Student: The target is a DUF961 domain-containing protein from Pseudonocardiaceae: MRNIPCDLSNYTARVAEVPGVKMGKDDQGREFEVTDRQTGEKKFVASLFLKAKVRGEKGEEVRFTLDADPGEGFEEGMVVELVAPRMSPYSFKNGNGETVSGVSFAAVGLKPVGASF

The starting nanobody, numbered sequentially, is: EVQLVESGGGLVQPGRSLTLSCAASGFTLDNFTMGWYRQAPGKQRELVAAINDDDIYYADSVKGRFTISRDNAKNSIYLQMNSLRPEDTALYYCALSLIPDLGRLSPDNLYWGQGTQVTVSS

In silico complex, binder last:
Amino acid sequence: MRNIPCDLSNYTARVAEVPGVKMGKDDQGREFEVTDRQTGEKKFVASLFLKAKVRGEKGEEVRFTLDADPGEGFEEGMVVELVAPRMSPYSFKNGNGETVSGVSFAAVGLKPVGASF
Amino acid sequence: EVQLVESGGGLVQPGRSLTLSCAASGFTLDNFTMGWYRQAPGKQRELVAAINDDDIYYADSVKGRFTISRDNAKNSIYLQMNSLRPEDTALYYCALSLIPDLGRLSPDNLYWGQGTQVTVSS
Repeated sequence: MRNIPCDLSNYTARVAEVPGVKMGKDDQGREFEVTDRQTGEKKFVASLFLKAKVRGEKGEEVRFTLDADPGEGFEEGMVVELVAPRMSPYSFKNGNGETVSGVSFAAVGLKPVGASF
Repeated sequence: EVQLVESGGGLVQPGRSLTLSCAASGFTLDNFTMGWYRQAPGKQRELVAAINDDDIYYADSVKGRFTISRDNAKNSIYLQMNSLRPEDTALYYCALSLIPDLGRLSPDNLYWGQGTQVTVSS
């Protein structure tokens, strides 16, 4: 199951790393730019610090793949809103019998909320 | 066990085309990243093309000439190689990452086929 819509309204999101081009990495650590499989356009990523509004729990840095260039003007620490966020969980066994699991996060885009929040 | 079997290599003249195939077994391709690497004599292995559900990559040296594709029903990926040049001569390997993110390849979660030889010679 992929691209499950996420409700993040109970979280504050802050830029941890400004948006940039999504980079792949080969088996030797060499980086390369990735593109969208269907459009051929560059993809973008942002790292966001998500913290629950209601409970004062520890925040967590989460990496989001963005469907399009989110534009300029984002700075570290800026409060932002994810446009149509979604998640894709994965879990499988490798050749050593170990379970490999995680979650991929994505959104249509990213927009500023304001100077306070 | 994960197995990758390449086919479709051969000897061809410059300007001709070949299609490489890689059949996977021991898992389902959904959510996985697969790619083609090549290694020419005396050179380091290089990533030629990679694909998963969302992302695609081509090396600059093959962009516009090679096309990677995936057929989940057949648990296979393909590399269509057009306008072949002598510098495309190499052993071509199919590779699989169990992590569905091109930026997170790990040797422990990366699997290789045996390779198929492509020779482009006048």

Tutor: All the structures and binding effects here are computed predictions, not measurements.

Student: What does p.Arg104Ile + p.Leu105Val do in the binder's CDR3?

Tutor: The design ranks higher and becomes the parent. Arg104 grazes target Arg63, while Ile104 has no steady partner; Val105 keeps leucine's contact with target Lys25. Framework Tyr37 gains a hydrogen bond to the target's Asp27 backbone. Removing a positive charge near an arginine may help, but neither mutation is isolated.

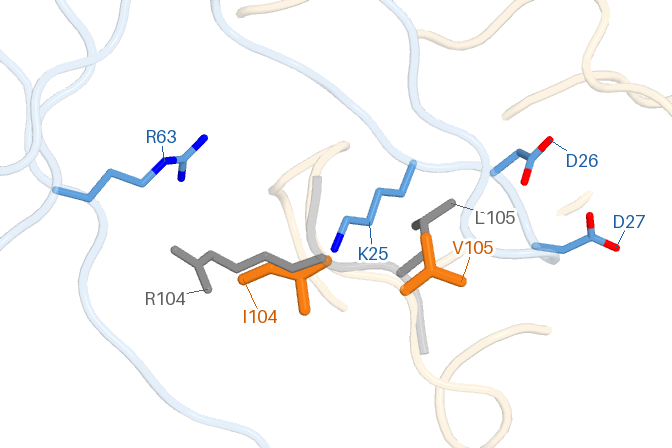
Here p.Arg104Ile + p.Leu105Val appears with target Lys25, Asp27 and Arg63, with old side chains gray, new ones orange and target residues blue. Only one of the repeated predictions is pictured each time, with dashes for its possible hydrogen bonds; the text follows the consensus of the predictions, so the two can differ.

Student: And p.Asp54Lys + p.Tyr111Gln?

Tutor: Predicted affinity decreases. In CDR2, Asp54 forms a salt bridge with target Arg2; lysine loses it and sits near target Arg86, a like charge. In CDR3, Gln111 drops tyrosine's hydrogen bond to the target's Gly95 backbone. Either loss could matter.

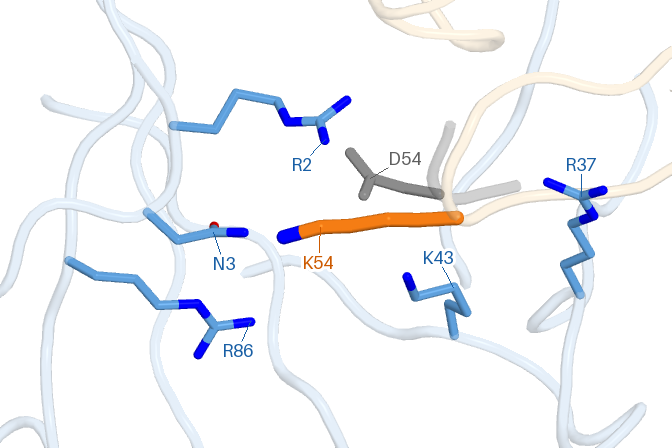
The p.Asp54Lys site is shown with target Arg2, Arg37 and Arg86.

Student: What about p.Phe32Leu in CDR1?

Tutor: It ranks level with the parent, which stays. The binder's Phe32 has no stable contact, whereas leucine rests against target Phe92, apparently adding too little to count.

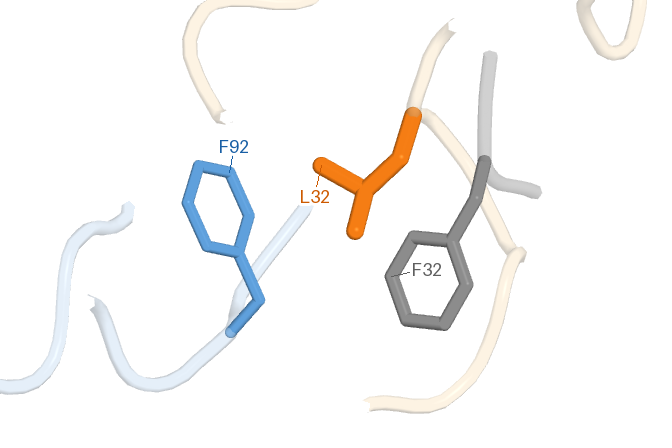
The p.Phe32Leu mutation is drawn beside target Phe92.

Student: How does p.Asn31Ser + p.Val105Leu fare?

Tutor: The predicted effect is neutral, so neither is kept. Either residue at CDR1 position 31 only brushes target Arg2. Restoring Leu105 extends contact from target Lys25 to Asp26 and Asp27 without evident benefit, hinting that the earlier gain owes more to Ile104.

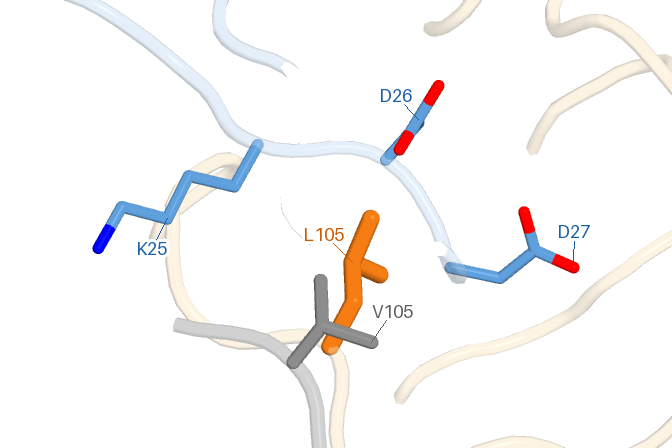
Target Lys25, Asp26 and Asp27 accompany p.Val105Leu.

Student: What happens with p.Leu102Tyr in CDR3?

Tutor: Predicted affinity is about unchanged, and leucine stays. Leu102 lies against target Val34 and shares a backbone hydrogen bond with target Lys25; tyrosine merely skims target Arg63. A new contact between binder Pro100 and target Phe92 may compensate.

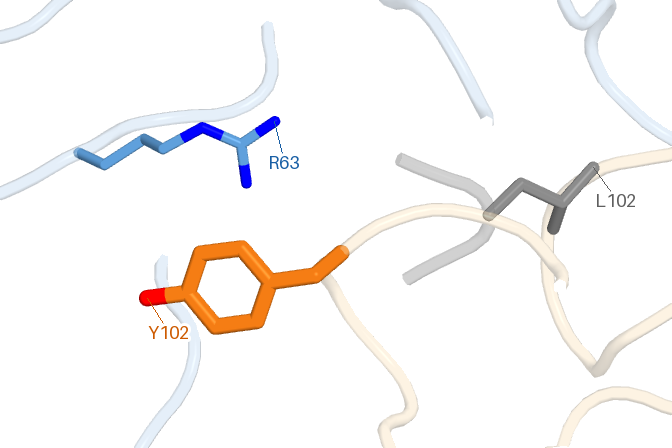
The old binder is laid onto the new pose to show p.Leu102Tyr with target Arg63.

Student: And p.Asn52Ser in CDR2?

Tutor: The predicted effect is positive, making this the new parent. Both residues make a backbone hydrogen bond with target Arg37, and binder Asp53 now adds another. Binder Asp101 switches its salt bridge from target Arg63 to Lys22 and hydrogen-bonds to target Ser104. The smaller side chain may let the loops settle differently.

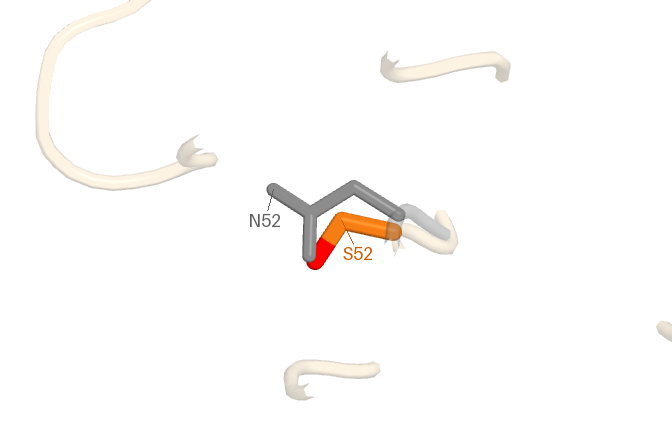
The p.Asn52Ser site has no target residue close enough to draw.

Student: What comes of p.Asp54Thr + p.Pro107Gly?

Tutor: That design ranks lower. Thr54 keeps the backbone bond with target Arg37 but exchanges the salt bridge to target Arg2 for a hydrogen bond to Lys43. In CDR3, Gly107 loses proline's contacts with target Asp26 and Asp27. Lost charge pairing or a looser loop could be responsible.

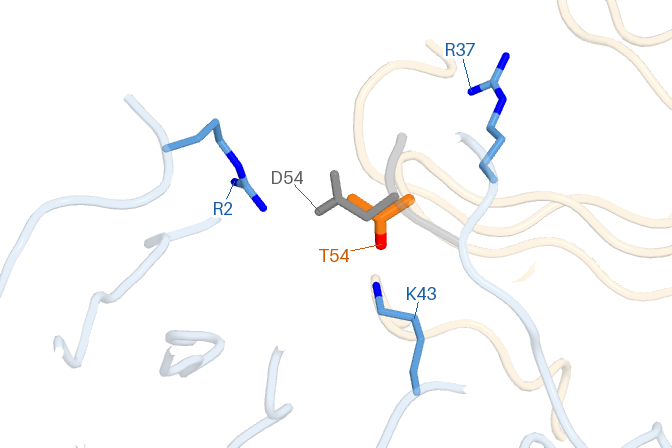
Target Arg2, Arg37 and Lys43 are drawn around p.Asp54Thr.

Student: How about p.Asp54Ser + p.Tyr57Thr + p.Leu98Ile?

Tutor: Predicted affinity decreases sharply. Ser54 also gives up target Arg2 for hydrogen bonding to Lys43. Thr57 still meets target Phe32 and bonds to the Glu33 backbone, while Ile98 in CDR3 reaches beyond target Phe92 to Asn94 and Val100. Framework Trp112 loses target Asp27. The added contacts may be poor substitutes for a salt bridge and an aromatic ring.

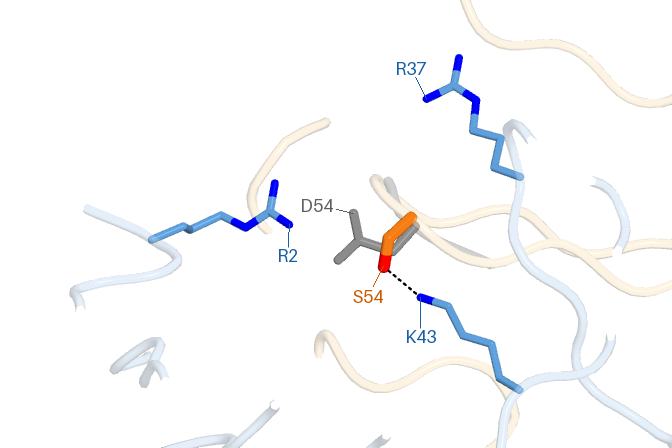
The p.Asp54Ser site appears with target Arg2, Arg37 and Lys43.

Student: What does p.Leu29Ser do in CDR1?

Tutor: The ranking holds steady, and the parent stays. Serine loses leucine's contact with target Phe92, and binder Asp53 loses its backbone bond to target Arg37, so neither seems essential here.

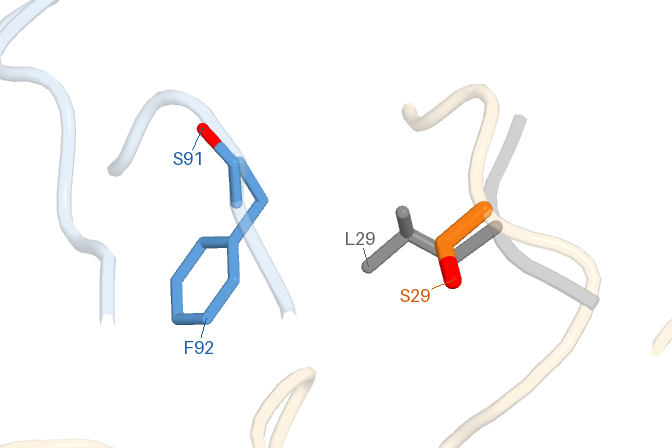
Target Ser91 and Phe92 are shown with p.Leu29Ser.

Student: And p.Asp55Tyr + p.Tyr57Asn + p.Leu102Tyr?

Tutor: It ranks far lower. The binder cannot be placed reliably, so its new contacts are unknown. In the parent, Asp55 pairs with target Lys22 and Lys43, Tyr57 meets target Phe32, and Leu102 meets target Val34. Since Tyr102 alone is tolerated in an earlier parent, the CDR2 mutations are likelier causes.

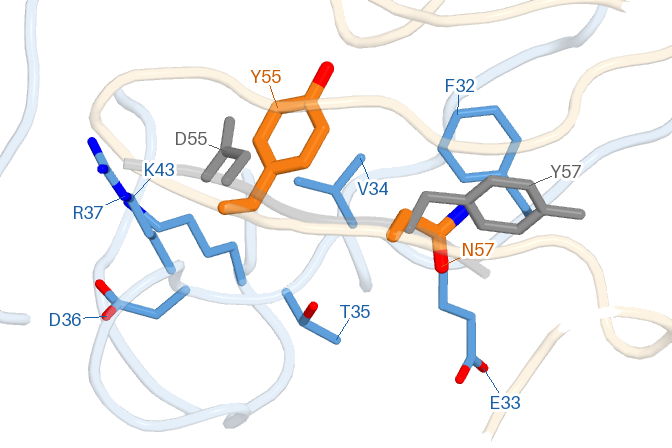
The p.Asp55Tyr + p.Tyr57Asn sites appear with target Phe32, Val34 and Lys43.

Student: What about p.Leu29Ser + p.Phe32Tyr + p.Leu98Pro?

Tutor: Predicted affinity increases, and all three enter the parent. Ser29 now retains contact with target Phe92 and hydrogen-bonds to the Ser91 backbone. Tyr32 reaches that same ring, where phenylalanine has no steady contact, and Pro98 keeps it while adding target Val100.

Binder Val2 also joins target Phe92 and Asn94, and binder Gly26 pairs backbones with target Gly95. This region seems to fit more snugly around the aromatic ring. Ser29 alone is neutral, so the gain probably needs one or both of its companions.

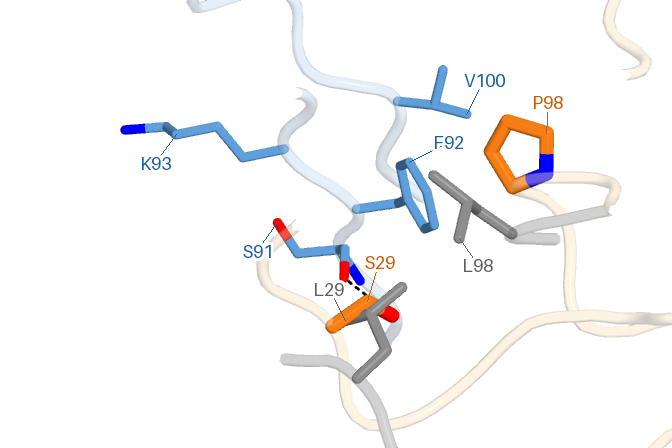
The p.Leu29Ser + p.Leu98Pro sites are drawn with target Ser91, Phe92 and Val100.

Student: How does p.Phe27Leu + p.Tyr57Arg fare?

Tutor: The predicted effect is strongly negative. In CDR1, Phe27 rests on target Phe92, which leucine hardly reaches. Arg57 still contacts target Phe32, though without tyrosine's ring. Backbone bonds from binder Gly26 and Thr28 to target Gly95 and Lys93 disappear, suggesting that CDR1 loosens.

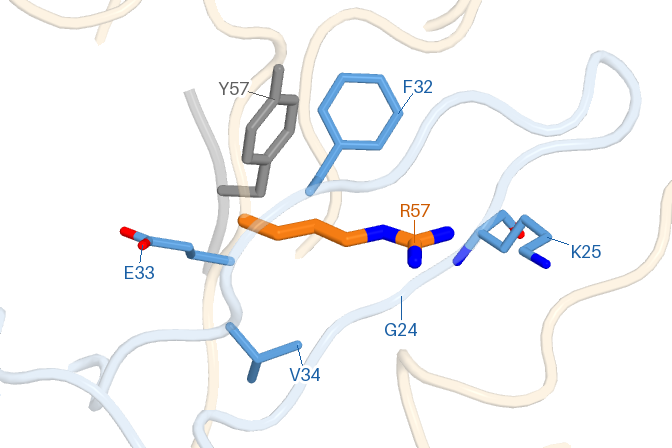
The p.Tyr57Arg site is shown with target Lys25, Phe32 and Val34.

Student: And p.Pro107Gly by itself?

Tutor: Predicted affinity stays about the same, and proline remains. Its contact with target Asp27 fades to glancing contacts along Lys25 to Asp27, while binder Tyr37 picks up target Asp26. Although the parent differs, this points to Thr54 as the liability in the earlier pair.

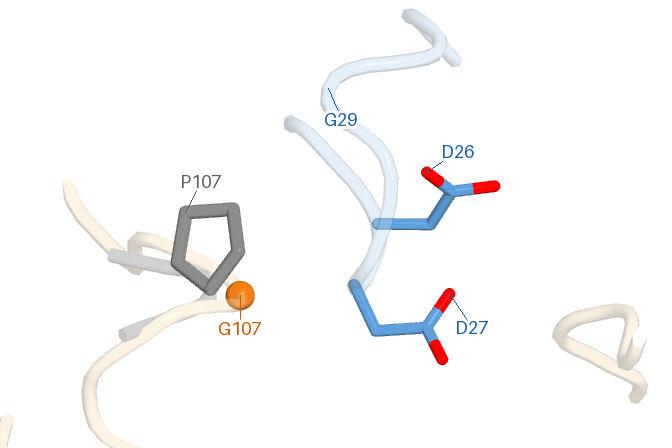
Target Asp26, Asp27 and Gly29 appear beside p.Pro107Gly.

Student: What follows from p.Ser52Phe + p.Asp53Glu?

Tutor: The design ranks lower. Phe52 leans on target Arg2 and loses the backbone bond to Arg37 that serine and asparagine both make. Glu53 preserves the salt bridge with target Arg2 and adds a hydrogen bond to Asn3. Binder Val2 and Gly26 lose their contacts, so extra bulk in CDR2 may shift the binder.

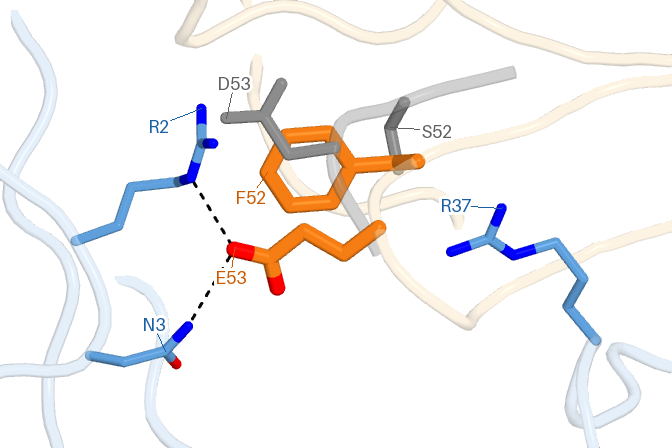
The p.Ser52Phe + p.Asp53Glu pair is drawn with target Arg2, Asn3 and Arg37.

Student: What about p.Asp55Ser + p.Ile56Asp?

Tutor: The predicted effect is negative. Ser55 forfeits the salt bridges to target Lys22 and Lys43. Asp56 keeps the backbone bonds with target Thr35, but replaces isoleucine's nonpolar contact there with a hydrogen bond. Binder Asp54 turns from target Arg2 to Lys43. Moving the acid along the loop seems to match these charges less well.

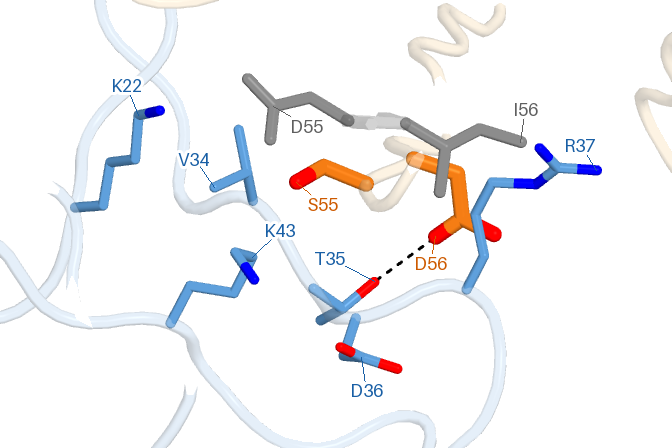
Target Lys22, Thr35, Arg37 and Lys43 are shown with p.Asp55Ser + p.Ile56Asp.

Student: And p.Thr28Ser + p.Pro100Glu?

Tutor: There is a large decrease in predicted affinity. Ser28 loses threonine's backbone pairing with target Lys93. Glu100 trades proline's contact with target Tyr90 for a hydrogen bond to Ser104, and binder Val2 and Gly26 again disengage. Both replacements are more flexible, which may unsettle the fit along this target strand.

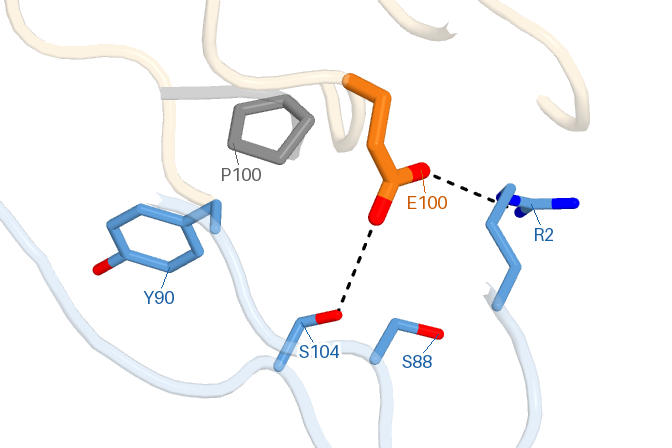
The p.Pro100Glu site appears with target Tyr90 and Ser104.

Student: Which design is best overall?

Tutor: The one carrying p.Leu29Ser + p.Phe32Tyr + p.Asn52Ser + p.Leu98Pro + p.Arg104Ile + p.Leu105Val. It ranks far higher than the start, with a confidently predicted interface: EVQLVESGGGLVQPGRSLTLSCAASGFTSDNYTMGWYRQAPGKQRELVAAISDDDIYYADSVKGRFTISRDNAKNSIYLQMNSLRPEDTALYYCALSPIPDLGIVSPDNLYWGQGTQVTVSS

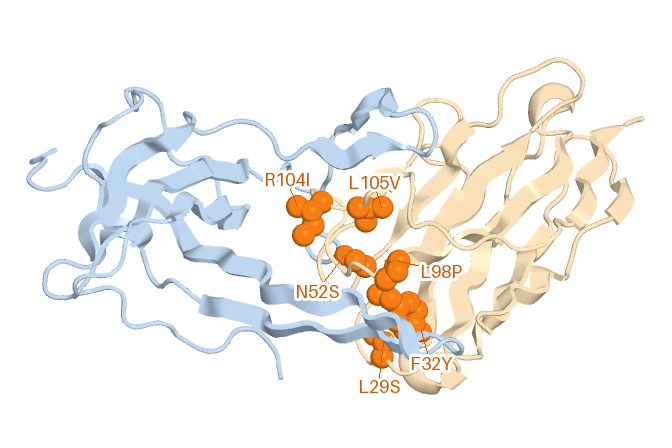
The whole complex shows the target in pale blue, the binder in pale orange and mutated side chains as orange spheres.

Student: What does this target want from a binder?

Tutor: The predictions favor aromatic and compact nonpolar side chains around target Phe92 and Tyr90: binder Val2, Phe27, Tyr32, Pro98 and Pro100, supported by backbone pairing from Gly26 and Thr28.

In CDR2, they favor a small Ser52, acids at 53 to 55 facing target Arg2, Lys22 and Lys43, nonpolar Ile56 along target Thr35, and aromatic Tyr57 against target Phe32. Uncharged Ile104 appears to suit target Arg63, while framework Tyr37, Arg45 and Trp112 hold target Asp27.

They disfavor removing the acids at binder positions 54 and 55, enlarging 52 and 53, replacing Tyr57, or disturbing Phe27, Thr28 and Pro100. Those warnings come from combined mutations, so each position's share remains uncertain.